Shaping a nanobody against a Rhizopus 2'-5' RNA ligase family protein

One loop arginine stood out at this site on a Rhizopus 2'-5' RNA ligase family protein, meeting both a tryptophan and an aspartate of the starting nanobody. All structures here were generated by computer, and the effects on binding were predicted from them rather than measured.

Target sequence: MLIDLIVYLEPPSEIKQQVDHFLDTTADSIDFTTANKYRCHVSMTGFFQTDHDQMDTVKEILDKVLQHDFKDNPKLDWNPLIVKDKLTSDPYHVLLPVSVSDGYRQCMQAFAKEARSKLDITVRPKRIDHISLAYWDEHEKKDCRELFEKIKEAADAYFNQVGCNGPWSIVLYQRSFRGDGLREPHIFKEISRWNVQQ

Starting nanobody: EVQLVESGGGVVQPGGSLRLSCAASGFTFSLYGMSWVRQAPGKGPEWVSSIEVFDDYTLYADSVKGRFTISRDNSKNTLYLQMNSLRPEDTALYYCARDGEHSSPYEFDVSSQGTLVTVSS

Co-folded model of the target and the binder:
Amino acid sequence: MLIDLIVYLEPPSEIKQQVDHFLDTTADSIDFTTANKYRCHVSMTGFFQTDHDQMDTVKEILDKVLQHDFKDNPKLDWNPLIVKDKLTSDPYHVLLPVSVSDGYRQCMQAFAKEARSKLDITVRPKRIDHISLAYWDEHEKKDCRELFEKIKEAADAYFNQVGCNGPWSIVLYQRSFRGDGLREPHIFKEISRWNVQQ
Amino acid sequence: EVQLVESGGGVVQPGGSLRLSCAASGFTFSLYGMSWVRQAPGKGPEWVSSIEVFDDYTLYADSVKGRFTISRDNSKNTLYLQMNSLRPEDTALYYCARDGEHSSPYEFDVSSQGTLVTVSS
């Protein structure tokens, strides 16, 4: 049985709760975008598939590659960004920028290499550079400008730096339910969690 | 309808060069990151390289870094892979893929043929 897996970087719980609340509030009061199918995260990989009986091997590979001394915590930019198409100036993404050291990306490249070698599966490493607040995966619409600008304005008014007690985490998730319908969220099951801090 | 059509493969000697193209249609190309994936005979797919939206941020598998260059031309809806210093182990069927925020090389938007690269003396 094939299962969908993904690796996320998650901020400390105080930040995660703040972002999750924003995602819920904007879905209710403004509109639902692809970002609302998810909880607060930074993508470290895209989705990848493996047989269910390979789960322990995936975890073992991640245990190995994440034995890395992350010298710096990820850094969140508390100023939301609206990203626009260079040609049309149409907005397509509202996000919070995140900065990580090269070690984070190197670990995901090592994971992709080991997953290919040991399991013959393909993992795409991601840039590891943002938390999405609003975007569309499948749609281009002329009227998206008003929606994304409204969400950007809401984000500007909402996000303020907060004190954090807990660590950033790298988390292996299984997508246990794929939300294919309009306004239908995905459901994720946490498989393993690695605290990033030192 | 999303379509991706690869071309530019062929037979080349070790040390040679090839340039692959991927023509995209059915979506706004400039809004998506893109990737190259390859599948060697008897092996599963292997991620090769990715290029992100706007800033042209690029990522490469260690096996190709320094030899391959990914690029895009948004005005032509075309993705490229320049392959230099080719080795026999680069022999594979090469595919392009559209990246979403969470896209997978196993979740194809279209069926594609890929383009075959054979490196042999």

Numbering ran sequentially along each chain, without an antibody scheme. The target's arginine, Arg124, lay against binder Trp47 and formed a salt bridge with binder Asp99. Each variant was built on and compared with the current lead, initially the starting nanobody.

The first variant changed binder Ser30 to Phe and Ser104 to Thr. Ser30 had hydrogen-bonded to target Asp85, and Ser104 had rested on target Phe47. The modelled interface improved, and both changes were kept. Phe30 lay against target Asp85 and Tyr92, whereas Thr104 only grazed Phe47. The ring's broader surface may have helped, though neither change was tested alone.

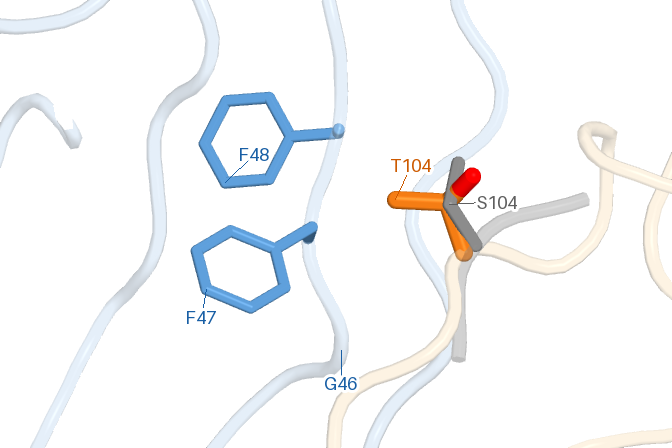
Ser104 to Thr beside target Phe47 and Phe48, with the old side chain gray, the new one orange and target residues blue. Only one of the repeated predictions is pictured each time, with dashes for its possible hydrogen bonds; the text goes by what most predictions agree on, which may be fewer bonds.

Next came Thr28 to Tyr and Tyr57 to Glu. Thr28 had no regular partner, while Tyr57 touched target Arg105 and Arg127 and hydrogen-bonded to the former. This variant ranked worse and was dropped. It could not be placed reliably on the target, but one possibility is that the arginines favored a flat ring over a flexible acid.

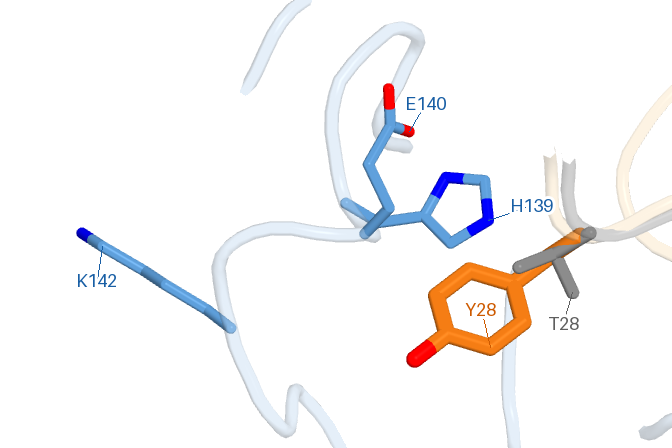
Thr28 to Tyr near target His139, Glu140 and Lys142.

In the binder's long third loop, His102 to Ile, Ser103 to Trp and Tyr106 to His were combined. In the current lead, His102 hydrogen-bonded to target Tyr135, Ser103 brushed target Arg124 and Asp137, and Tyr106 met target Gln49. The set was predicted to be strongly deleterious. No dependable arrangement emerged, leaving a lost hydrogen bond or crowding by tryptophan as conjectures.

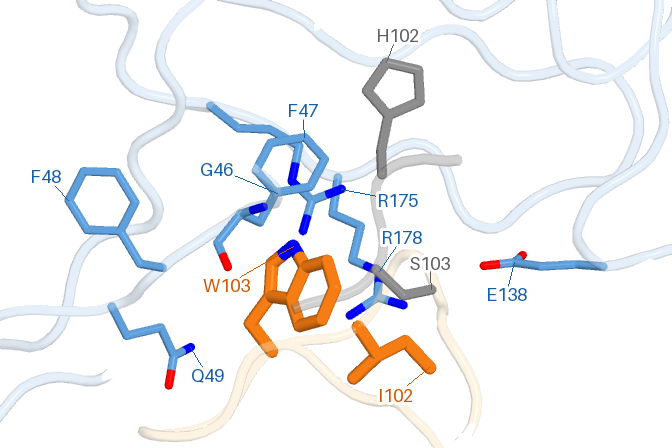
His102 to Ile and Ser103 to Trp, overlaid on the earlier pose near target Phe47, Glu138 and Arg175.

Glu101 to Tyr was paired with His102 to Ser. Glu101 had skimmed target Ser43, Lys126 and Tyr135, the last being His102's hydrogen-bond partner. The modelled interface deteriorated sharply. With the binder's position uncertain, contacts could not explain why, although serine has less reach than histidine.

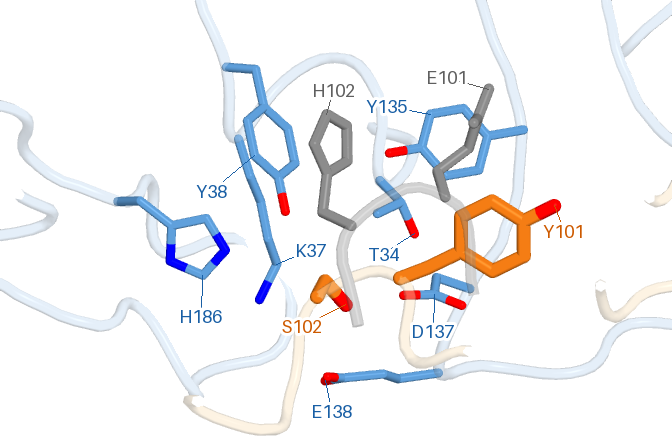
Glu101 to Tyr and His102 to Ser, overlaid on the earlier pose near target Tyr38, Tyr135 and Asp137.

Another variant changed Asp99 to Gln and Gly100 to Glu. Asp99 held the salt bridge to target Arg124, and Gly100 lightly touched target Arg124 and Lys126. The pair was predicted to weaken binding greatly, and it yielded no trustworthy complex. Glutamine cannot form a salt bridge, and replacing glycine restricts a loop's backbone, so either could have been responsible.

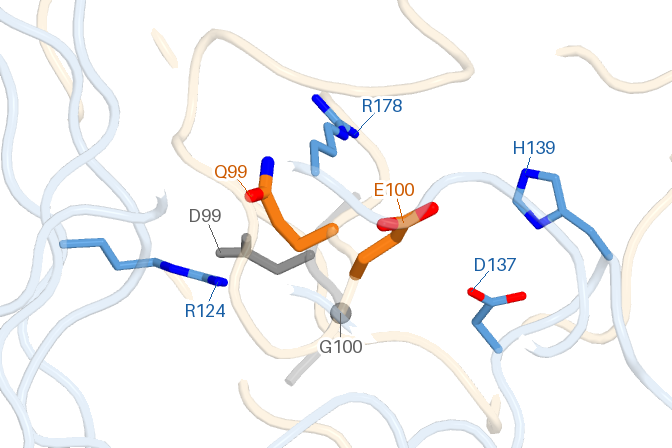
Asp99 to Gln and Gly100 to Glu near target Arg124, Asp137 and Arg178.

Val53 to Pro and His102 to Asp replaced residues that contacted target Tyr92 and Tyr135, respectively. The variant ranked better and became the current lead. Pro53 kept only a faint contact with Tyr92, while Asp102 hydrogen-bonded to target Tyr38 and His186 and made backbone hydrogen bonds with target Arg175 and Arg178. Binder Glu52 also gained a salt bridge to target Arg127, though Phe30 lost its contacts. The polar network around Asp102 plausibly outweighed repulsion from nearby target Asp137.

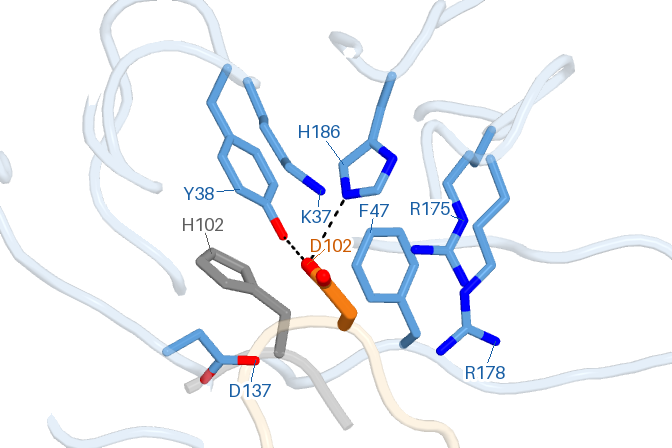
His102 to Asp among target Tyr38, Arg175, Arg178 and His186, with the old binder overlaid on the new pose.

Glu52 to Asp and Asp102 to Gln then altered both that Arg127 bridge and the residue bonded to target Tyr38 and His186. The result ranked far worse. Asp52 preserved the bridge, and Gln102 hydrogen-bonded to target Tyr8, His41 and the Phe47 backbone. However, the binder shifted, and its Tyr60 and Asp62 lost backbone hydrogen bonds with target Gln109. Local gains apparently came at the expense of the wider fit.

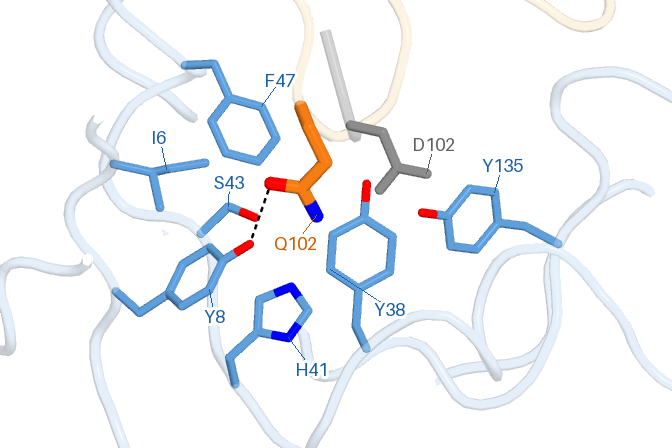
Asp102 to Gln among target Tyr8, His41 and Phe47, with the old binder overlaid on the new pose.

Phe30 to Lys was tried with Tyr57 to Asp. Phe30 by now had no lasting contact, while Tyr57 leaned on target Arg127. A large weakening of binding was predicted, with no reliable placement. Aspartate offered a complementary charge, but perhaps too little surface to replace the ring.

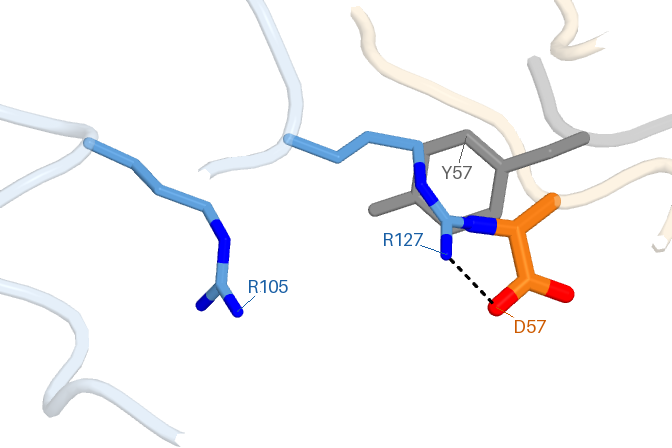
Tyr57 to Asp beside target Arg105 and Arg127.

The following variant combined Tyr57 to Asp, Asp102 to His and Thr104 to Asn. On the target, Tyr57 had contacted Arg127, Asp102 the group around Tyr38 and Arg175, and Thr104 both Phe47 and Phe48. The modelled interface deteriorated severely, and its geometry was uncertain. Three sets of contacts were at stake, so no single cause could be assigned.

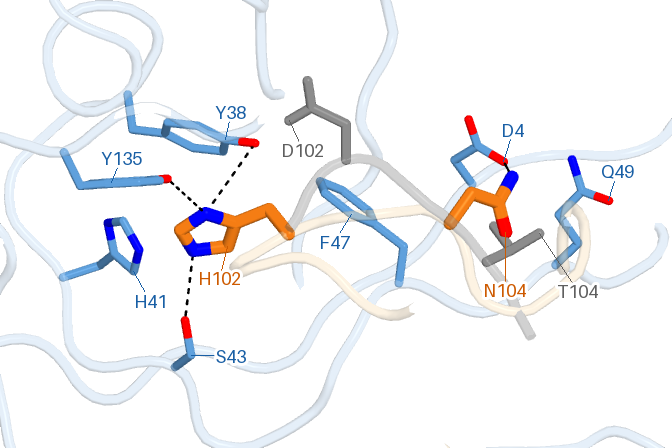
Asp102 to His and Thr104 to Asn near target Tyr38, Phe47 and Tyr135.

Ser50 to Trp accompanied Tyr57 to Asp in another pairing. Ser50 had just reached target Arg124, and Tyr57 lay on target Arg127. These changes were predicted to be highly deleterious. No convincing complex formed in the model; tryptophan's bulk may have compounded the loss of the tyrosine.

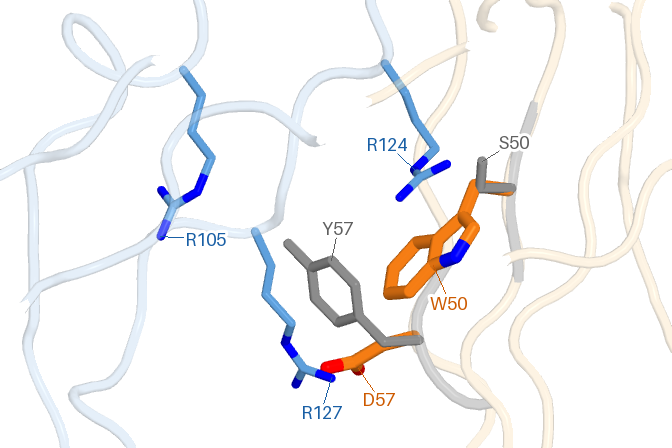
Ser50 to Trp and Tyr57 to Asp, overlaid on the earlier pose near target Arg105, Arg124 and Arg127.

Tyr57 to Asp was also joined with Thr104 to Ser, affecting the contacts with target Arg127 and with target Phe47 and Phe48. This ranked far worse and gave no settled orientation. Because serine had been accommodated at position 104 in the starting nanobody, suspicion fell mainly on Asp57.

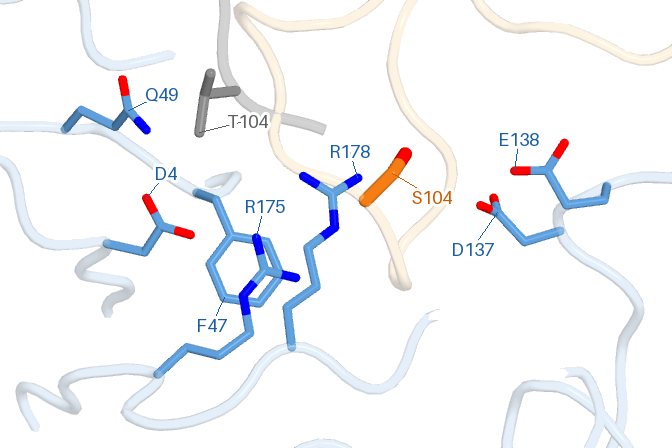
Thr104 to Ser, overlaid on the earlier pose near target Phe47, Gln49 and Arg175.

Thr28 to Lys, Tyr106 to Phe and Glu107 to Leu were made together. Thr28 lacked a steady partner, Tyr106 touched target Gln49, and Glu107 formed a salt bridge with target Arg178. The combination was predicted to be beneficial and became the current lead. Lys28 reached target Glu140, Phe106 made no persistent contact, and Leu107 settled against target Thr122 and Arg124, with a backbone hydrogen bond to the latter. Leucine can cover the nonpolar parts of such residues, and lysine suits an acidic neighbor, which together may have repaid the lost bridge.

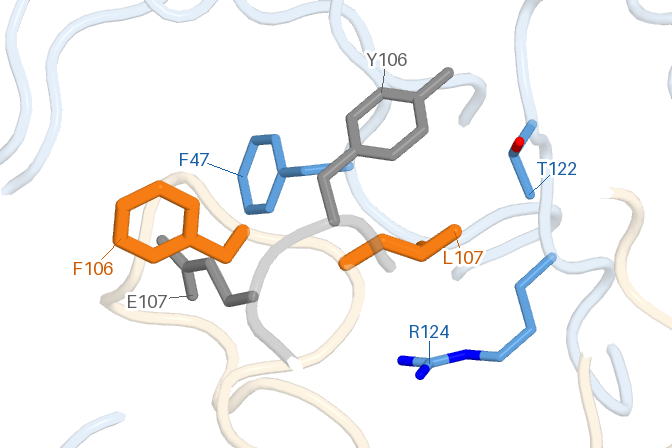
Tyr106 to Phe and Glu107 to Leu near target Phe47, Thr122 and Arg124, with the old binder overlaid on the new pose.

Leu31 to Glu and Asp55 to Glu followed. Leu31 had rested on target His139, and Asp55 had formed a salt bridge with target Arg127. The modelled interface deteriorated greatly. The binder moved, Glu31 met target Tyr92, Glu55 hardly reached Arg127, and binder Glu52 lost its own bridge to that arginine. Keeping the charge was seemingly insufficient when the side chain grew longer.

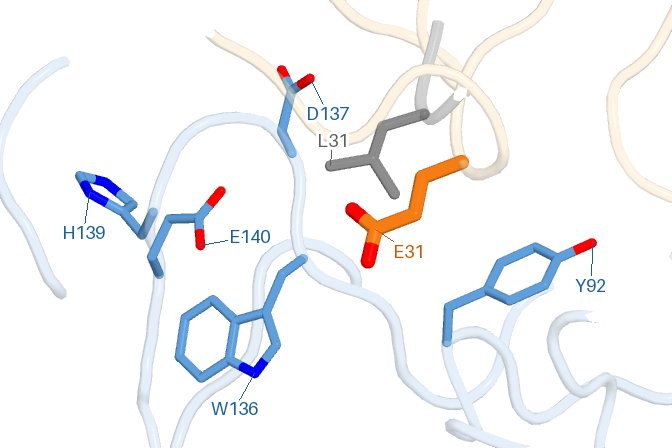
Leu31 to Glu near target Tyr92, His139 and Glu140.

Leu31 to Glu was then coupled with Tyr57 to Asp, replacing the side chains lying against target His139 and Arg127. Binding was predicted to weaken substantially, and no new contacts could be trusted. Exchanging two packing residues for acids, which are costly to remove from water, was a plausible cause.

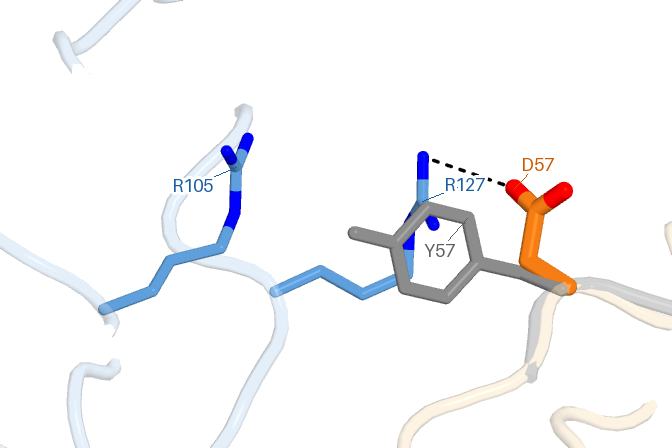
Tyr57 to Asp with target Arg105 and Arg127.

Asp55 to Glu came with Pro105 to Trp. Asp55 had paired with target Arg127, and Pro105 had sat against target Arg178. The variant ranked far below the current lead. In a shifted pose, Trp105 touched target Thr122, Glu55 had no steady partner, and the Glu52 bridge disappeared again. This repetition suggested that the shorter acid fitted position 55 better, although tryptophan could also have moved the binder.

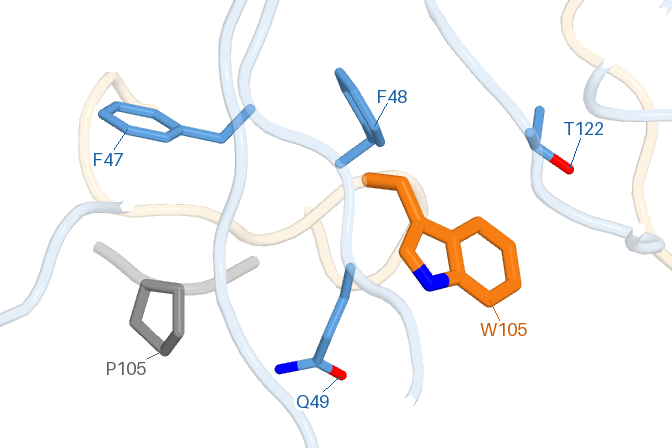
Pro105 to Trp near target Phe47 and Thr122, with the old binder overlaid on the new pose.

Phe54 to Asp was combined with Leu107 to Glu. Phe54 had contacted target Asp85, Tyr92 and His139, and Leu107 target Thr122 and Arg124. The pair was predicted to be deleterious. Asp54 and Glu107 formed salt bridges with target Lys86 and Arg178, respectively, but the binder shifted and lost both bridges to Arg127. The new ion pairs probably failed to offset those losses and the missing nonpolar surface.

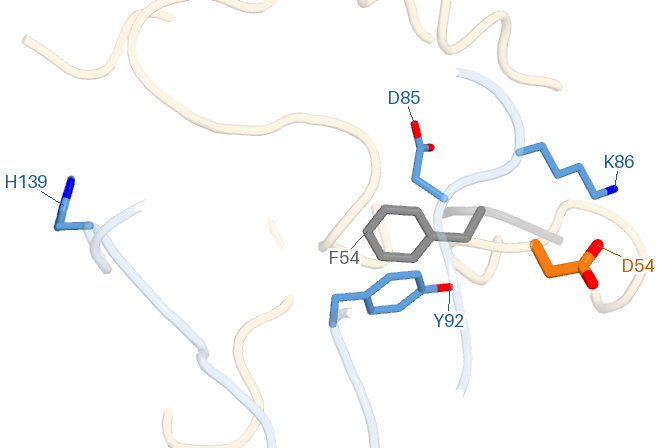
Phe54 to Asp among target Asp85, Lys86, Tyr92 and His139.

The best design overall carried Thr28 to Lys, Ser30 to Phe, Val53 to Pro, His102 to Asp, Ser104 to Thr, Tyr106 to Phe and Glu107 to Leu. It ranked far better than the starting nanobody, and its interface was predicted with confidence.

Final nanobody: EVQLVESGGGVVQPGGSLRLSCAASGFKFFLYGMSWVRQAPGKGPEWVSSIEPFDDYTLYADSVKGRFTISRDNSKNTLYLQMNSLRPEDTALYYCARDGEDSTPFLFDVSSQGTLVTVSS

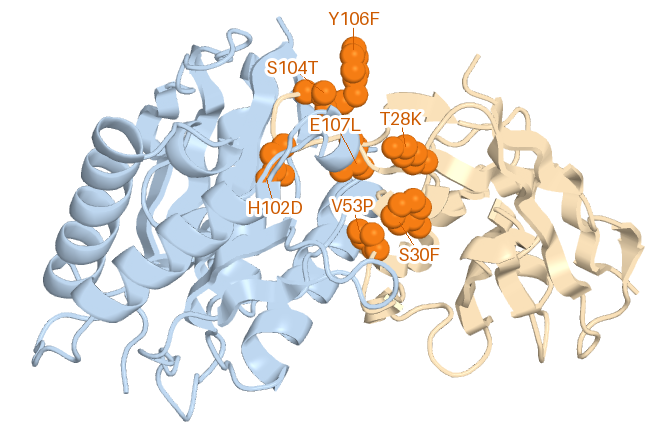
The final complex, with the target pale blue, the binder pale orange and side chains that differ from the start as orange spheres.

The predictions favored a binder that gave the target's arginines both a charge partner and a surface to lie against. Target Arg124 was served by binder Asp99, Trp47 and Leu107, and target Arg127 by binder Glu52, Asp55, Tyr57 and Leu59. They also favored a short acid at binder position 102, which finally engaged target Tyr38, Tyr135 and Arg175, and nonpolar side chains at positions 31 and 54 near target His139.

Since changes always came in groups, preferences at single positions remained inferences. The patterns to avoid were an acid replacing the ring at binder position 57, acids at 31 or 54, a longer acid at 55, and disruption of the Asp99 and Gly100 pair. Across the series, the predictions favored new contacts that left the partners of Arg124 and Arg127 in place.